# A minibinder on the strands of a flavin reductase

One arginine stands out at this site on a Microbacteriaceae flavin reductase: it comes from a helix, while most of its neighbours lie on β-strands. The binder was a 66-residue miniprotein with an N-terminal loop and two helices. All structures and outcomes here are unverified computed predictions, not measurements.

Target sequence: MTLETEAALTSTVLRSVFSCFPSGVVSLCALTRDESGTPAPHGMVASSFTSVSIDPPLVSVYIAEGSSTWAQLRQVERIGVSVLGAAHSVLGRQMSVRGVDRFAGIDWRTRPNGAIYLDGAAATFECSVEMELEVGDHTLAVLRIHDVDTDMSVEPLVFHQSKFKQLAGR

Starting binder: SNNPFRPSKEQLAELIGDLDNSIAYQRELLRQLQEEGAPEGAIEATANHIAQLEVIRAIARREKAQ

The two are predicted to dock like this:
């Protein structure tokens, strides 16, 4: 690759190159209450979920600056994190769309603290926001884990080349 | 800005220490996987995880230094 590529570092080029790195996909979901006390589910997906520490139990996720969903989620006591399974490709796309009921037709459950988990996930984490660090056009959110669950039979959903994919069979 | 989750220097120091411990653990795991001749994919996944932790530690160190 030549030095001319540096002069062409546009958003389009960077997104294309970043899409070549495969990742898992998580949802971050919780119930909030509006001004009238009516409960409302909020949710988003992310492909940047990383384990940070076992003791203390910390994970991280990068959140795009200006996310209106994150503005809601960061106010709640507990956020449910679901590691999406191979069967969740439609749901993963739906959870990214603006201006629609992101939860329409989705099987989900909640705990008394309001955290939301998606049925059929490979694993779930119950989290709270520990801290936020500014990184370019993103916020690095560090979350503390309070509870976990897992289903080892669930094949993960993979995000690669801007598409949802599955791991090759074993 | 008025971000209630902006960490203090003490919180950043604690996070850096936690990341030091996590990186040390993962580096020992990597050495064991390499010694045992583990599949290349497992070795690469562990190495990638270390790199991700090192990036987070670098971000925390830069923030603390401001």
């Amino acid at each position: 690759m030549t030095l001319e590529t540096e002069a062409a570092l546009t958003s389009t080029v960077l997104r294309s190159v970043f899409s070549c790195f495969p990742s898992g996909v998580v949802s971050l979901c919780a119930l909030t209450r509006d001004e009238s006390g009516t409960p409302a589910p909020h949710g988003m997906v992310a492909s940047s979920f990383t384990s940070v520490s076992i003791d203390p139990p910390l994970v991280s996720v990068y959140i795009a600056e200006g996310s209106s969903t994150w503005a809601q989620l960061r106010q709640v006591e507990r956020i449910g994190v679901s590691v999406l399974g191979a069967a969740h490709s439609v749901l993963g796309r739906q959870m990214s769309v603006r201006g629609v009921d992101r939860f329409a037709g989705i099987d989900w459950r909640t705990r008394p603290n309001g955290a939301i988990y998606l049925d059929g996930a490979a694993a779930t984490f119950e989290c709270s926001v520990e801290m936020e660090l500014e990184v370019g056009d993103h916020t690095l959110a560090v979350l503390r884990i309070h509870d976990v669950d897992t289903d080892m039979s669930v094949e993960p959903l993979v995000f690669h080349q801007s598409k949802f994919k599955q791991l090759a069979g074993r | 800005s008025n971000n209630p989750f902006r960490p203090s220097k003490e919180q950043l120091a604690e996070l850096i220490g936690d990341l030091d411990n996590s990186i040390a653990y993962q580096r020992e795991l990597l050495r064991q996987l390499q010694e045992e001749g583990a599949p290349e994919g497992a070795i690469e996944a562990t190495a990638n995880h270390i790199a991700q932790l090192e990036v987070i530690r670098a971000i925390a160190r830069r923030e603390k230094a401001q």

The binder's loop lay against that arginine, Arg74, and the target's strand around Met131. Its helices covered the target's Val52, Leu133 and Leu140. Each trial made substitutions in the best binder so far, called the parent.

## The helices and the loop

With Ser22→Thr/Ile59→Leu/Ala60→Gly in place, predicted binding fell sharply. On the first helix, Ser22 had hydrogen-bonded to the backbone of the target's Val52, which threonine only grazed. On the second, Leu59 kept the target's Val135 but lost Leu133, and glycine may have loosened the helix. A new hydrogen bond from the binder's His49 to the target's Ser51 did not compensate.

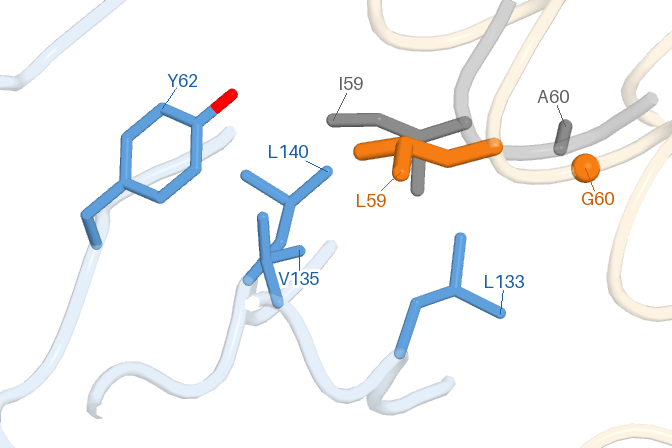
Ile59→Leu/Ala60→Gly near the target's Leu133 and Val135, with old side chains gray, new ones orange and target residues blue. Dashes in these pictures mark polar contacts in a single prediction; the text follows the consensus of the predictions, so the two can differ.

Under Arg6→Glu/Leu12→Val/Ile56→Met, modelled binding was worse. Methionine traded isoleucine's contact with the target's Leu140 for Thr50, Val52 and Ser60, perhaps a poorer fit for a greasy side chain. Val12 lost a faint touch on the target's Leu133, while position 6 stayed marginal.

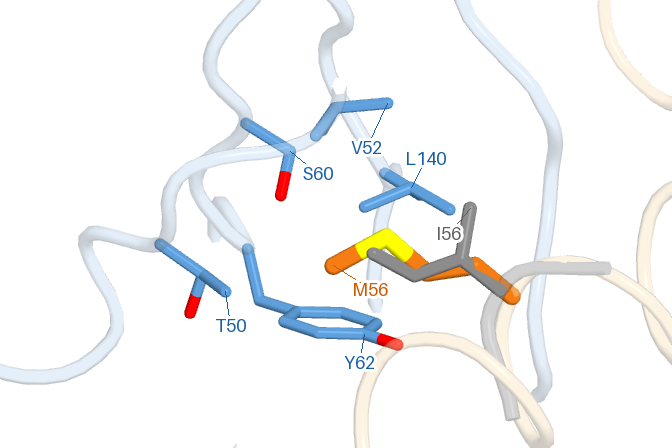
Ile56→Met among the target's Thr50, Val52, Ser60 and Leu140.

Phe5→Arg/Arg6→Lys/Ile56→Trp made predicted binding much weaker, leaving no reliable placement. The loop's Phe5 had rested on the target's Arg74, Val129, Met131 and Glu132. Arginine there would bring like charges together, and tryptophan might crowd the target's Leu140.

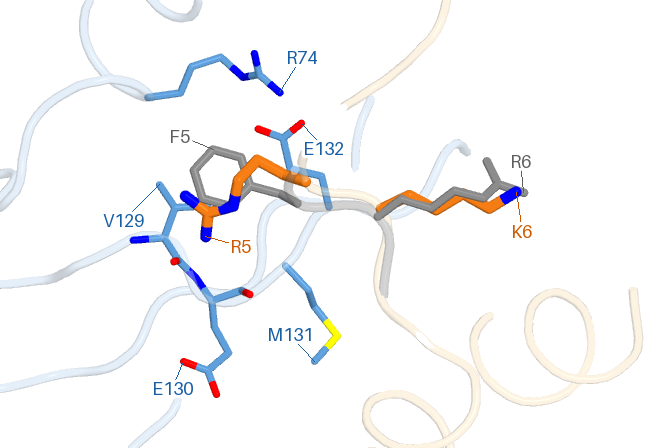
Phe5→Arg/Arg6→Lys, laid onto the parent's pose, beside the target's Arg74, Met131 and Glu132.

Once Leu12→Glu/Asp18→Val/Ile59→Ala was made, predicted recognition deteriorated badly. Val18 still met the target's Pro56, but Glu12 had no steady partner, and Ala59 reached the target's Leu133 without Val135. Thinner hydrophobic cover plausibly contributed, and the His49 bond to the target's Ser51 again appeared without rescuing the variant.

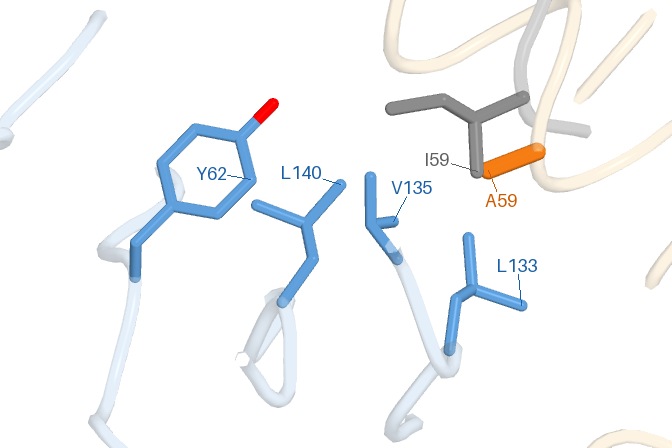
Ile59→Ala facing the target's Leu133 and Val135.

## Around the target's Val52

The Leu19→Ala/Leu53→Ala variant probably bound far worse, and no dependable complex emerged. These leucines, one from each helix, had both pressed against the target's Val52. Alanines would likely leave it poorly buried, though their separate costs are unknown.

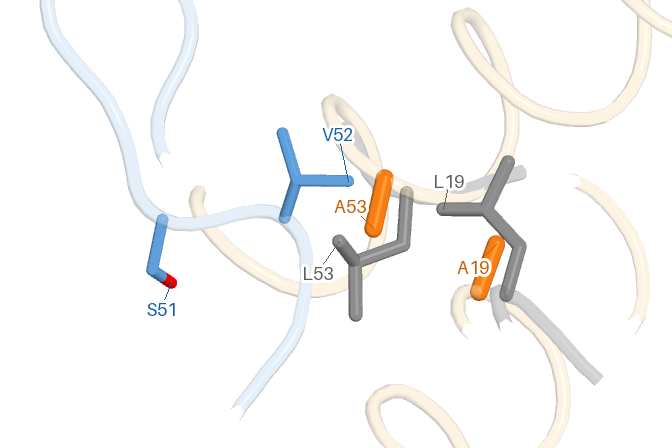
Leu19→Ala/Leu53→Ala beside the target's Ser51 and Val52.

Checked in silico, Leu12→Phe/Leu19→Ile/Ile56→Asp looked like a major downgrade, with its position on the target uncertain. Aspartate put a charge where isoleucine had met the target's Leu140, which is usually costly. Isoleucine at 19 might also fit the target's Val52 less well than leucine had.

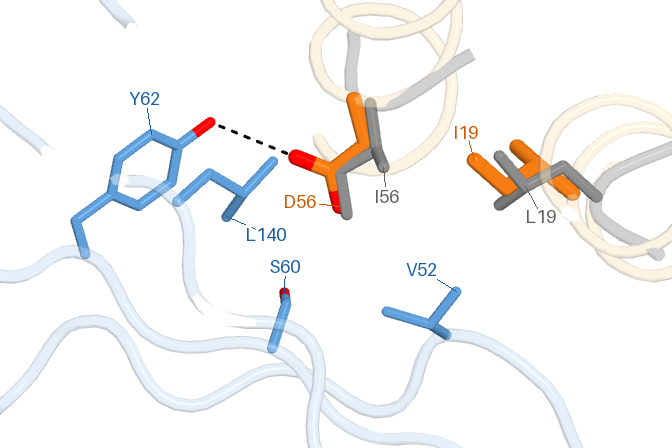
Leu19→Ile/Ile56→Asp near the target's Val52 and Leu140.

With Leu15→Phe/Val55→Gln in place, predicted binding rose, and this became the parent. Leu15 had packed against the target's Met131; the larger ring also reached Val52, Leu58 and Val142. Position 55 only skimmed the target's Tyr62 before and after. The broader packing was a tempting explanation, but neither substitution was tested alone.

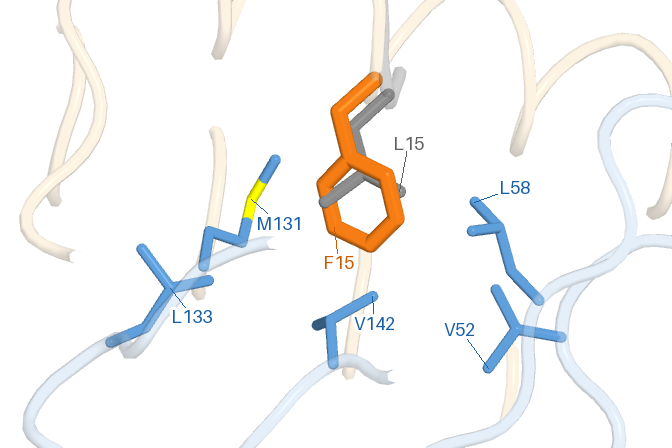
Leu15→Phe among the target's Val52, Leu58, Met131 and Val142.

## The loop beside the target's Arg74

Under Phe5→Gly/Ala42→Glu/Glu63→Ala, modelled binding was much worse. Glycine kept the backbone hydrogen bond to the target's Glu132 but lost the ring's packing, and the binder's Asn3 lost its own bond to Glu132. The ring may have steadied the whole loop. Position 42 stayed clear of the target, and Ala63 largely withdrew from its Leu133.

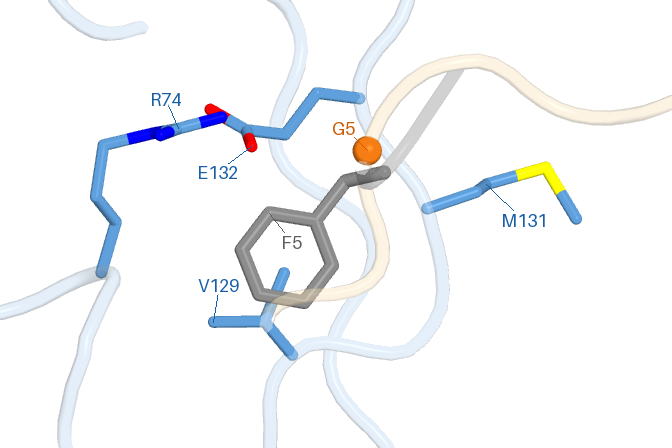
Phe5→Gly opposite the target's Arg74, Val129, Met131 and Glu132.

Phe5→Met/Gln52→Ile/Leu53→Glu made computed binding far weaker, with no trustworthy arrangement. The substitutions removed the loop's ring, replaced the glutamine lying against the target's Thr50, and aimed a charge at its hydrophobic Val52. Any of these could have been responsible.

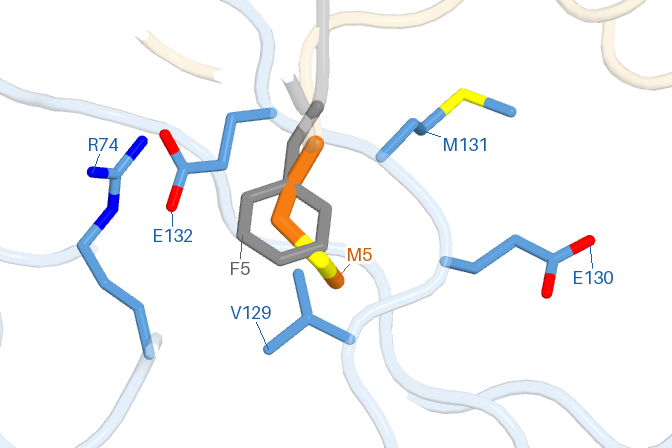
Phe5→Met, laid onto the parent's pose, near the target's Arg74, Met131 and Glu132.

When Phe5→Tyr/Ala45→Arg/Glu63→Ala was introduced, predicted recognition improved, giving a new parent. Tyrosine preserved phenylalanine's contacts and added a hydrogen bond, presumably through its hydroxyl, to the backbone of the target's Arg74. That was a plausible source of the gain, since Arg45 had no steady partner and Ala63 only brushed the target's Leu133. Alanine at 63 was evidently tolerable, which cast more suspicion on glycine at 5 in the earlier trial.

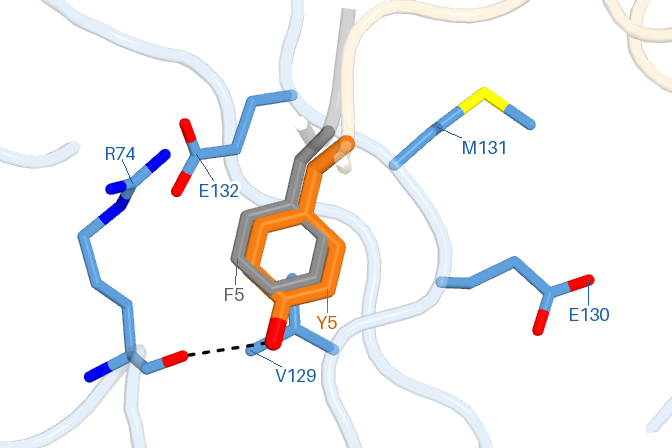
Phe5→Tyr against the target's Arg74, Val129, Met131 and Glu132.

## Along the target's Met131 strand

The Tyr25→Trp/Gln52→Pro/Ala60→Leu variant probably bound much worse and could not be placed with confidence. Proline, unable to donate a backbone hydrogen bond, may have disrupted the second helix opposite the target's Thr50. Leucine added bulk where Ala60 had just reached the target's Leu133. Tyr25 had made no steady contact.

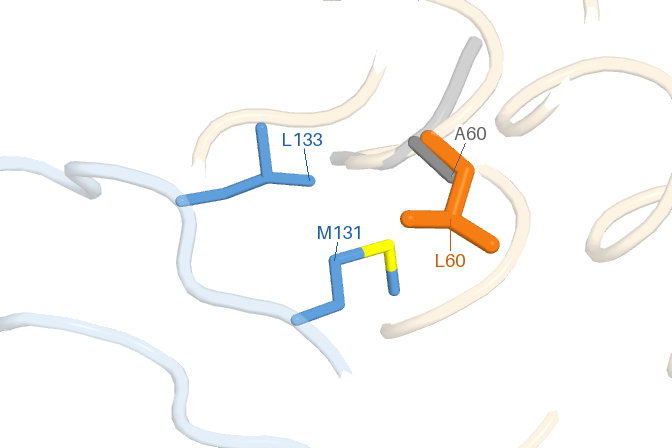
Ala60→Leu near the target's Met131 and Leu133.

In silico, Phe15→Leu/Ile23→Leu/Lys64→Tyr looked like an upgrade, and it became the parent. Restoring leucine shrank position 15's packing back to the target's Met131, while positions 23 and 64 made no steady target contact before or after. The contacts did not explain the gain, but the ring at 15 was apparently dispensable.

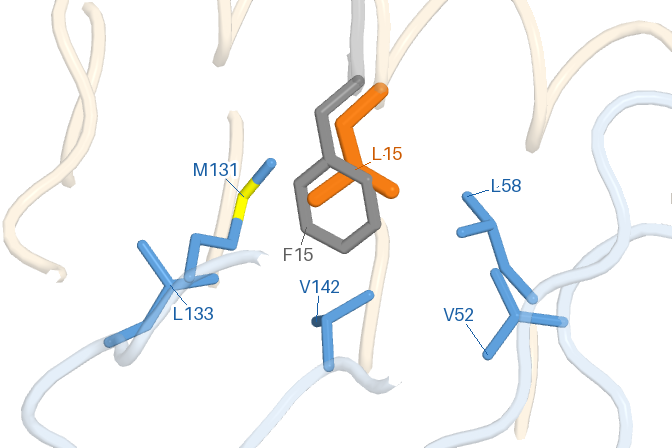
Phe15→Leu among the target's Val52, Leu58, Met131 and Val142.

With Tyr5→Gly/Arg45→Ala/Gln55→Glu in place, predicted binding dropped steeply. Glycine scarcely met the target's Arg74 and Glu132, and the binder's Asn3 lost its hydrogen bonds to them. Positions 45 and 55 remained peripheral, so the missing ring was again the leading suspect.

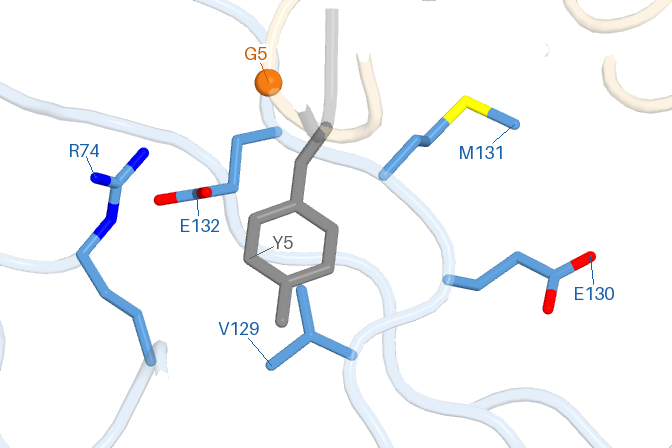
Tyr5→Gly beside the target's Arg74, Met131 and Glu132.

## The second helix

Under Arg6→Gln/Asn48→Ala/Ile56→Pro, modelled binding was far worse. Proline only grazed the target's Tyr62 and Leu140, giving up isoleucine's packing and possibly bending the helix. Gln6 remained marginal at the target's Glu132, and Ala48 picked up just a faint touch on its Phe21.

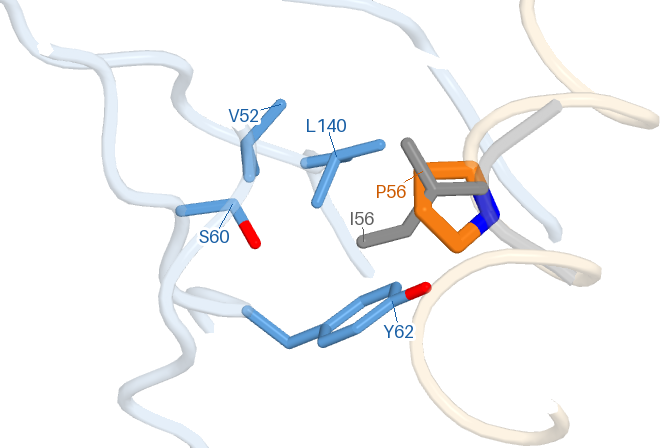
Ile56→Pro near the target's Tyr62 and Leu140.

Arg45→Gln/Asn48→Leu/Ala63→Arg made predicted binding weaker. Yet Arg63 reached farther than alanine, packing against the target's Leu133 and Glu134 and hydrogen-bonding to the Glu134 backbone. Positions 45 and 48 had no steady target contact either way, so the contacts left the loss unexplained.

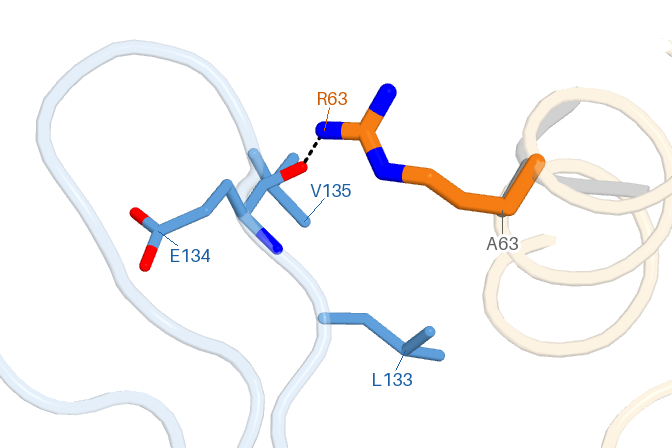
Ala63→Arg alongside the target's Leu133, Glu134 and Val135.

After Asn48→Ser/Gln55→Glu, predicted recognition continued roughly unaltered, and the parent was kept. Position 48 stayed off the target, and glutamate skimmed its Tyr62 as glutamine had. This suggested that Glu55 had contributed little to the earlier loss alongside Tyr5→Gly.

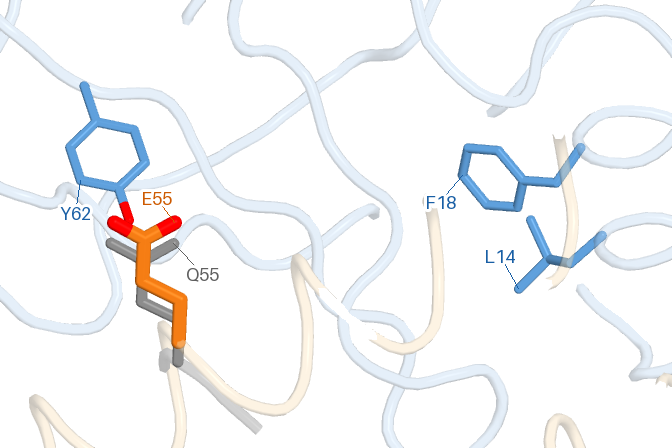
Gln55→Glu near the target's Leu14, Phe18 and Tyr62.

## The whole interface

The best design carried Phe5→Tyr/Ile23→Leu/Ala45→Arg/Val55→Gln/Glu63→Ala/Lys64→Tyr. It was predicted to bind far better than the starting design, with a confidently modelled interface.

Final binder: SNNPYRPSKEQLAELIGDLDNSLAYQRELLRQLQEEGAPEGAIERTANHIAQLEQIRAIARRAYAQ

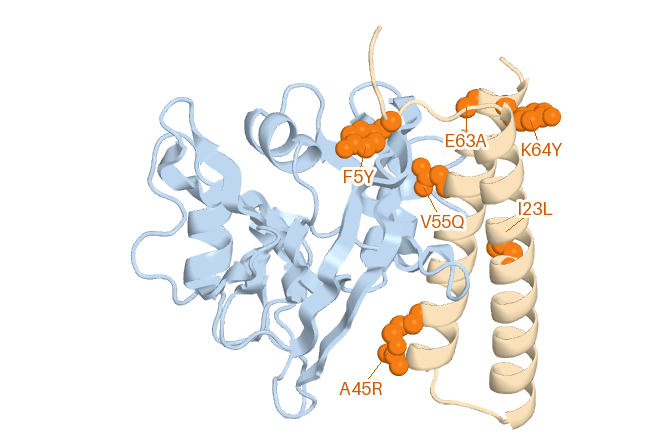
The final complex, with the target pale blue, the binder pale orange and side chains that differ from the start as orange spheres.

Because substitutions came in groups, the preferences of single positions are inferences. The predictions favor an aromatic ring at binder position 5, with tyrosine able to pack against the target's Arg74, Val129, Met131 and Glu132 while bonding to the Arg74 backbone. Beside it, the binder's Asn3 supplied hydrogen bonds, and Pro7 covered the target's Met131 and Leu133.

On the helices, they favor aliphatic side chains: Leu19 and Leu53 over the target's Val52, Ile56 on its Leu140, and Ile59 across its Tyr62, Leu133, Val135 and Leu140. Position 15 accepted leucine or phenylalanine against the target's Met131. The binder's polar Ser22 and His49 bonded to the backbone of the target's Val52 and Ser51, respectively, while positions 48 and 55 appeared to allow some polar variation.

The predictions argue against removing the ring at 5, shrinking or charging the hydrophobic contact residues, and putting proline in the second helix. Extra contacts alone were no assurance of better predicted binding.